# Swaps in a minibinder against Cas4

The target is the CRISPR-associated protein Cas4 from Saccharolobus shibatae.

Target sequence: MYVTDLLYCPLKPRLREKFKELTYAEAYNPSTLHGSLIHESVERILVEELNAEVEVPVSKEITIDGEVYKLIGRIDARKDNTIIEIKTSKSDVGIPREEHMLQLKIYINMLNASYGILLYITPDRITEFYVDTGITDDKLAELAQDYIYARHTPKHDWECKYCVFAKVCPHKVNVNEGKDAS

Starting binder sequence: MKIDSIEVRFDEPNGVADVTITIGRDPDSDEVTVRRTIDFSPKDGRPPTLEDKLRFAIRQGQEGLAYIEEFRAR

Structure prediction before any mutation:
């Protein structure tokens, strides 16, 4: 299971596997491509300025109901015992985002890191949020159970409006509001 | 005492960067904000690039974090 799969609707990874063509269309979205290019540039600068490691693979074994699962993630950047998560966005309304902070806190737990930095790159400013506390093992297990048993579909009220799988999803919400969801 | 956030807002017309540092203090959790305005202009007078801004912001974070780590080590 992937760390990012714990942050959002548990149906999304399942639908992604079944409807790979829709994932391809998402990858060609100009907004997604633009964010990815900025993200790569930020990582290069972190290497140059901090001698940071980038794209660092991480894993942790967790046991849920007697079964062993491997939680897999990738750290955007790391300098010594500090983790950096990079977010690019056209808007900085409502930062730090709950799901972004949770992702960082999961990585802090997985690595026993001293700090995490949530780094936002937005048009008007560059903002760093500092976190020194990861999630607990009990909370991580709860998130993993939500994924394994497909609980909270979606996790956030806003997800289905932006989900590329909404028109093929049996559990989509706000279908009476969205013409495309019908 | 710990840093909660560092915000760097760039004011290109005036050649400055506004650095806002927010500090939390548990359990007396009154949030403290420190603001500084720092000259930030490339030598050749061109507008700063995104790379210039990122390097500046990273250095501000490095300085803040190093200061807090030194304090915590006491």
């Amino acid at each position: 299971m992937y760390v990012t799969d714990l942050l959002y609707c548990p149906l999304k990874p399942r639908l992604r596997e079944k409807f790979k063509e829709l994932t391809y269309a998402e990858a060609y979205n100009p907004s997604t491509l633009h964010g990815s290019l900025i993200h790569e540039s930020v990582e290069r600068i972190l290497v140059e300025e901090l001698n940071a490691e980038v794209e660092v693979p991480v894993s942790k074994e967790i046991t849920i109901d007697g079964e062993v699962y491997k939680l897999i993630g990738r750290i955007d950047a790391r300098k010594d015992n500090t983790i950096i998560e990079i977010k690019t966005s056209k808007s900085d309304v409502g930062i730090p985002r709950e799901e972004h902070m949770l992702q960082l806190k999961i990585y802090i737990n997985m690595l026993n890191a001293s700090y995490g930095i949530l780094l936002y790159i937005t048009p008007d400013r560059i903002t760093e949020f500092y976190v020194d506390t990861g999630i607990t093992d009990d909370k991580l297990a709860e998130l993993a159970q939500d994924y394994i048993y497909a609980r909270h579909t979606p996790k956030h009220d806003w997800e289905c409006k932006y989900c590329v799988f909404a028109k093929v999803c049996p559990h989509k919400v706000n279908v009476n509001e969205g013409k495309d969801a019908s | 005492m710990k840093i909660d956030s560092i915000e760097v807002r760039f004011d290109e017309p005036n050649g400055v960067a506004d650095v806002t540092i927010t500090i939390g203090r548990d359990p007396d959790s009154d949030e403290v904000t420190v603001r500084r305005t720092i000259d930030f202009s490339p030598k050749d007078g061109r507008p700063p690039t995104l790379e210039d801004k990122l390097r500046f912001a990273i250095r501000q974070g490095q300085e803040g974090l190093a200061y807090i780590e030194e304090f915590r080590a006491r």

All structures and binding outcomes here are computed predictions, and none has been measured in an experiment.

1. Gain, loss or no change from L54V in the binder's helix? Prediction: Gain. Like leucine, valine sits against the target's V42, I45 and I126. With the same partners, the likely explanation is that a shorter side chain fits this hydrophobic patch more comfortably. This variant becomes the current lead.

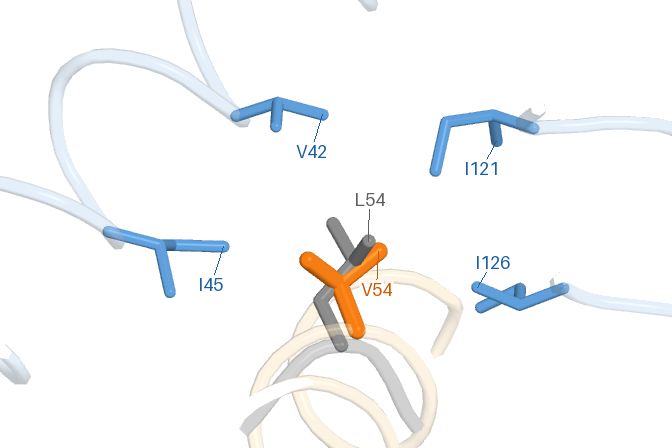
L54V beside target V42, I45, I121 and I126, with the old side chain gray, the new one orange and target residues blue. The close-ups each come from a single predicted structure, whose polar contacts are dashed; the description keeps to bonds found in a majority of the models.

2. Does the helix variant I58L gain or lose affinity for the target? Prediction: Neither; affinity is about the same. Isoleucine touches the target's L46 and L50, while leucine keeps only L46. Either hydrophobic shape seems adequate, and the current lead keeps I58.

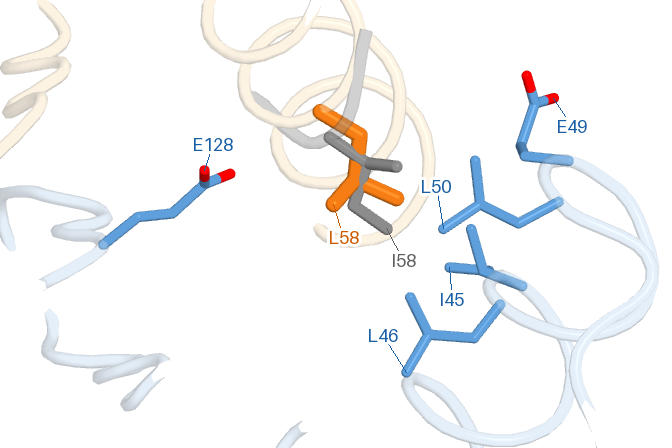
I58L with target I45, L46, E49, L50 and E128.

3. Is E51Q, in the helix, likely to hurt the interaction? Prediction: No, it probably stays the same. Glutamate forms a salt bridge with target R44 but lies near the like-charged E48. Neutral glutamine gives up both, hydrogen-bonds to target S41 and still touches I45. These changes may cancel, and E51 stays.

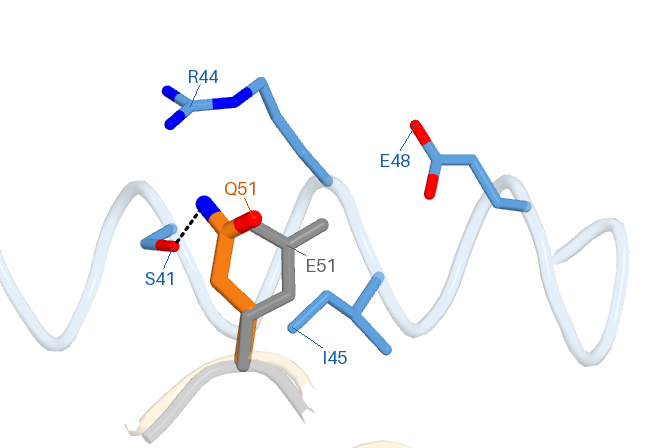
E51Q with target S41, R44, I45 and E48.

4. Gain, loss or no change from K53W in the helix? Prediction: A large loss. Lysine only grazes target I126, and tryptophan does no more, while the binder's L50 loses contact with target I38. The bulky ring may disturb how the helix sits, though the contacts do not explain so large a drop. K53 stays.

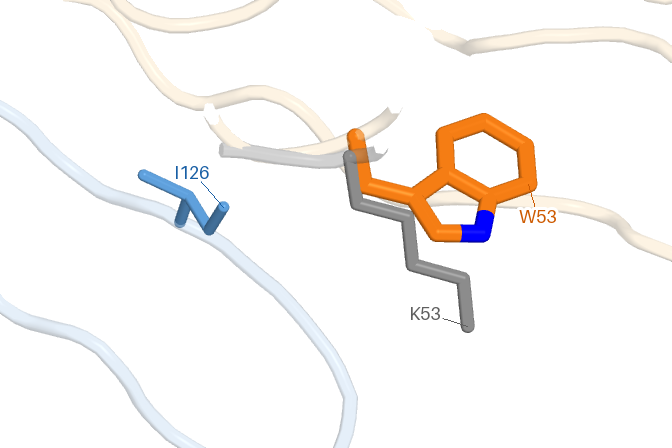
K53W with target I126.

5. Does I6V, in the binder's strand, raise or lower affinity? Prediction: It raises affinity. Both residues pair backbone to backbone with target E128 and rest against Y130. Valine suits a strand and is a little smaller, but the unchanged contacts leave the gain unexplained. The swap joins the current lead.

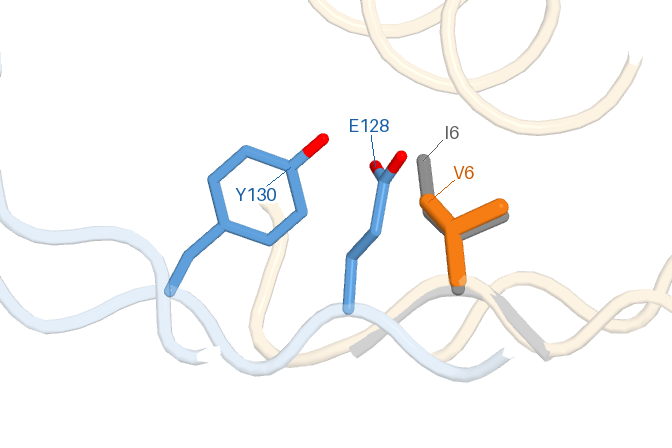
I6V with target E128 and Y130.

6. Could L50I, in the binder's helix, hurt the interaction? Prediction: No, it probably changes little. Leucine lies against target I38, whereas isoleucine only brushes target I121. Binder R55 also loses its unfavorable closeness to target R44. The I38 contact appears dispensable, but the swap is not adopted.

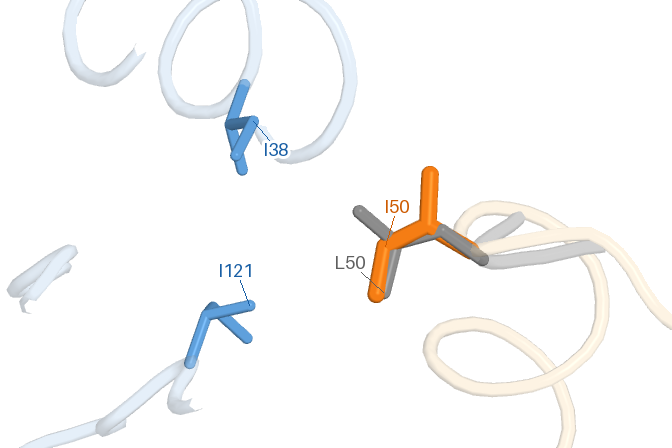
Binder swap L50I with target I38 and I121.

7. Gain, loss or no change from I3L in a loop together with E7D in the strand? Prediction: Gain. Leucine retains isoleucine's contact with target Y130. The shorter aspartate keeps glutamate's contact and salt bridge with target R125, and now also touches and hydrogen-bonds to T127. Elsewhere, binder K53 gains a hydrogen bond to the backbone of target P123 and a salt bridge with D124, although binder E12 comes near that same negative charge. The added polar bonds may help, but neither swap can be credited alone. Both enter the current lead.

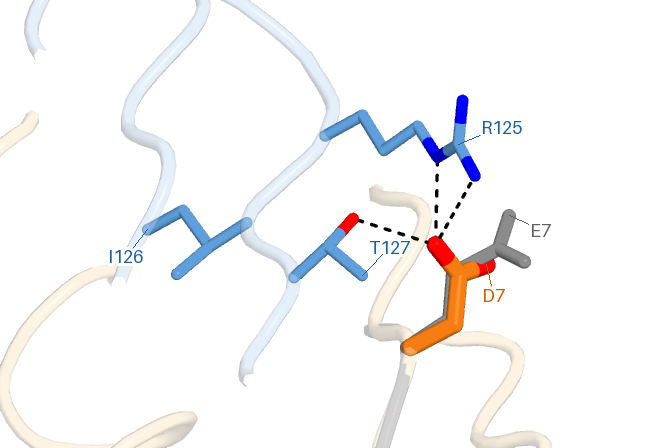
E7D with target R125, I126 and T127.

8. Does the strand variant R9Q gain or lose affinity? Prediction: Neither; it is essentially unchanged. Arginine lies along target R125 despite their shared positive charge. Glutamine keeps that contact, removes the repulsion and hydrogen-bonds to the backbone of target D124. The lack of benefit suggests that the repulsion costs little. R9 stays.

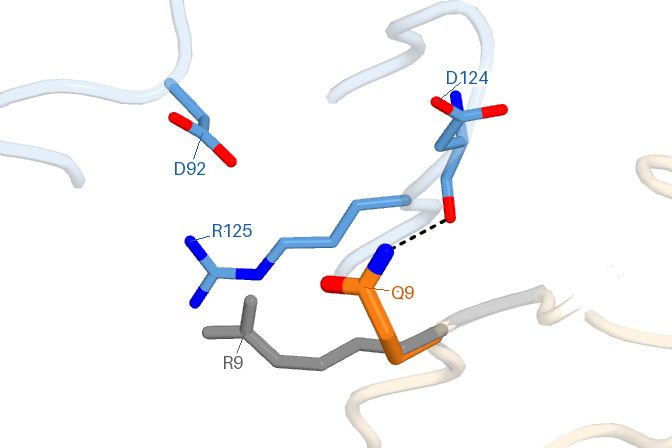
R9Q with target D92, D124 and R125.

9. Is the loop swap D4Y likely to weaken binding? Prediction: No, binding should stay about level. Aspartate and tyrosine make the same backbone hydrogen bond with target Y130, and the ring adds no contact. This position seems to work through its main chain. The current lead keeps D4.

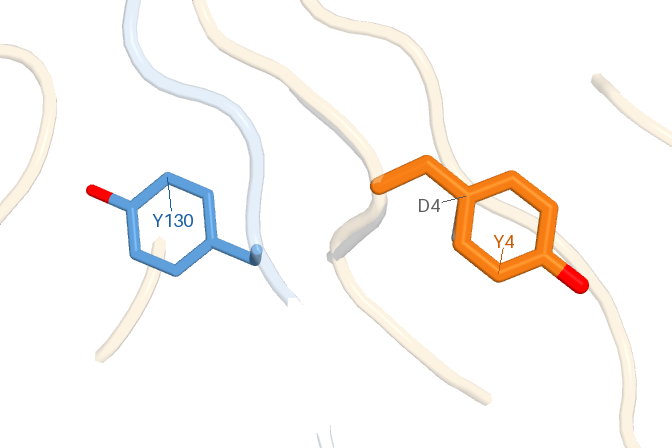
D4Y with target Y130.

10. Gain, loss or no change from S5G in the strand together with Q62H in the helix? Prediction: A large loss. Serine rests against target F129, while glycine only skims E128 and Y130. Histidine touches target L50 as glutamine did. Binder V6 loses contact with target Y130, D7 no longer lies against target R125, and E12 moves away from target D124. Flexible glycine may loosen the strand, but the histidine could also be responsible. Neither swap is kept.

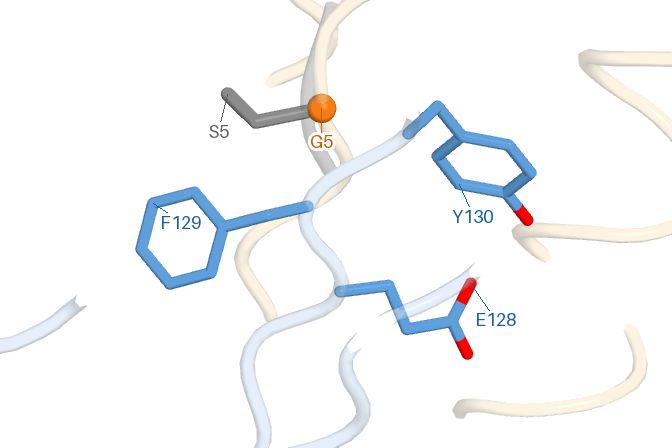
S5G with target E128, F129 and Y130.

11. Does V8Y, in the strand, raise or lower affinity? Prediction: It lowers affinity. Tyrosine keeps valine's backbone pairing with target I126 and adds side-chain contact there. However, the binder's K2 loses its salt bridge with target D132, and its D7 no longer lies against R125. Binder L3 shifts from target Y130 to P96 and F129, while binder D4 settles against Y130. The ring may be too bulky for this spot, and the swap is dropped.

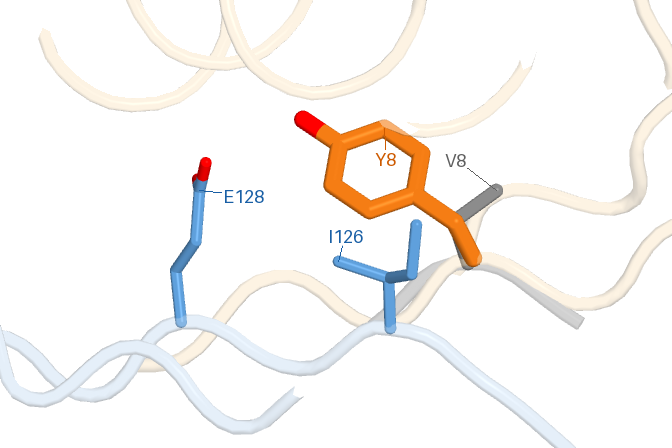
V8Y with target I126 and E128.

12. Would R59M, in the helix, hurt the interaction? Prediction: No, it probably stays much the same. Arginine forms a salt bridge with target E49, and methionine finds no lasting partner. That bridge seems to contribute little, perhaps because binder R55 also pairs with E49. R59 stays.

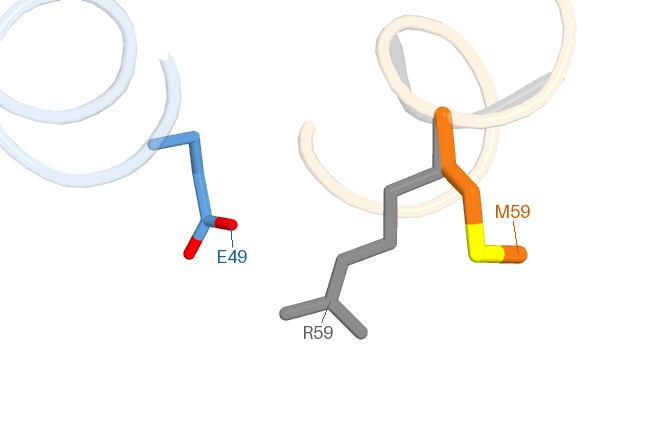
R59M with target E49.

13. Gain, loss or no change from R9K in the strand? Prediction: No real change. Where arginine lies along target R125, lysine only brushes D124 and R125. Target D124 loses both its salt bridge with binder K53 and its unfavorable closeness to binder E12. As with glutamine, position 9 appears tolerant, and R9 remains.

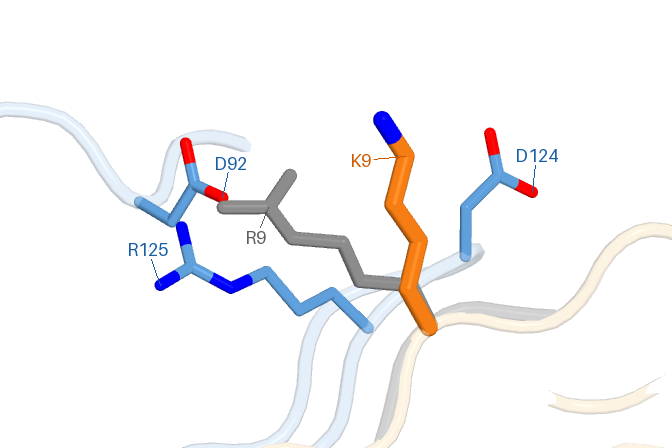
R9K with target D92, D124 and R125.

14. Does the variant with V8I in the strand and L65I in the helix gain or lose affinity? Prediction: Neither; affinity holds roughly steady. Position 8 keeps its backbone pairing with target I126, and position 65 still touches target Y130. Binder I58 picks up target E49, while binder D7 no longer lies against R125. These conservative swaps seem tolerated as a pair, but neither is carried forward.

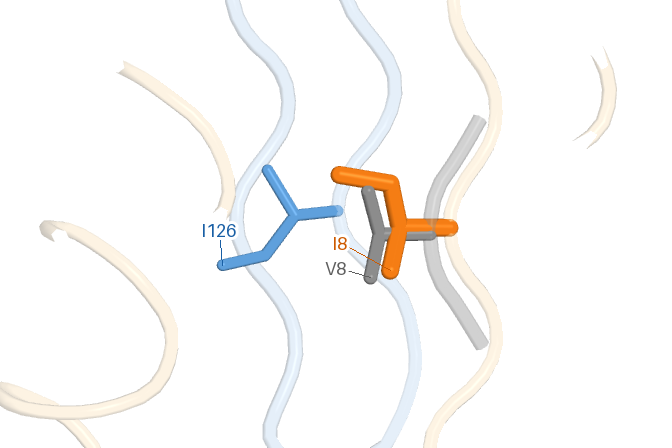
V8I with target I126.

15. Is V8S, in the strand, likely to harm binding? Prediction: No, binding probably stays the same. Serine preserves the backbone pairing with target I126. Binder L3 moves from target Y130 to M101, and binder D4 and I68 come against Y130. Binder K2 loses its bridge to target D132, and D7 no longer lies against target T127. Position 8 apparently need not be hydrophobic, but the current lead is unchanged.

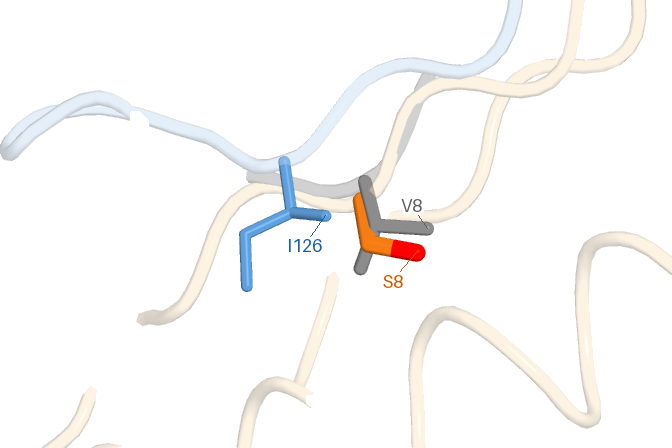
V8S with target I126.

16. Gain, loss or no change from V8N in the strand? Prediction: Gain. Asparagine keeps valine's backbone pairing and adds a hydrogen bond from its side chain to the backbone of target I126. Binder L3 trades target Y130 for M101 and F129, D4 meets Y130, and K2 loses its bridge to target D132. Similar shifts accompany serine and tyrosine without a gain, so the new hydrogen bond is the likelier cause. The swap is kept.

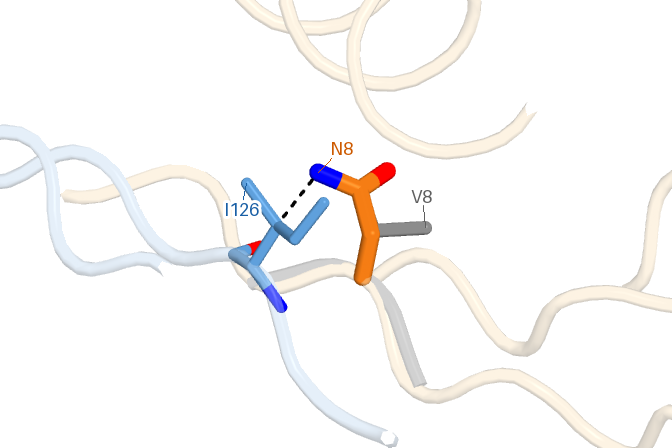
V8N with target I126.

This variant is the best overall. It carries I3L, I6V, E7D, V8N and L54V, has a confidently modelled interface, and is predicted to bind far better than the starting design.

Final binder sequence: MKLDSVDNRFDEPNGVADVTITIGRDPDSDEVTVRRTIDFSPKDGRPPTLEDKVRFAIRQGQEGLAYIEEFRAR

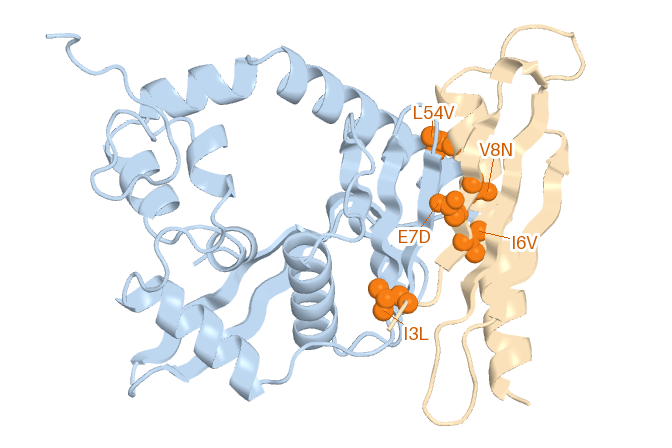
The final complex, with the target pale blue, the binder pale orange and side chains that differ from the start as orange spheres.

Against this target, the predictions favor a binder that pairs a strand with the target's own, through the backbones of binder positions 4, 6, 8 and 10 and target Y130, E128, I126 and D124. Compact side chains do well here: valine at 6, and asparagine at 8, where an amide can reach the target backbone. Aspartate at 7, engaging target R125 and T127, is favored together with leucine at 3.

The predictions also favor a helix that covers the target's hydrophobic V42, I45, L46, L50 and I126, with valine at binder position 54 and isoleucine or leucine at 58. In the final model, binder L65 and I68 lie against target Y130, and binder R55 pairs with target E48 and E49, though that arginine was never varied. Binder positions 4, 9, 50, 51 and 59 tolerate the swaps tried. The changes to avoid are tryptophan at 53, tyrosine at 8, and glycine at 5 combined with histidine at 62.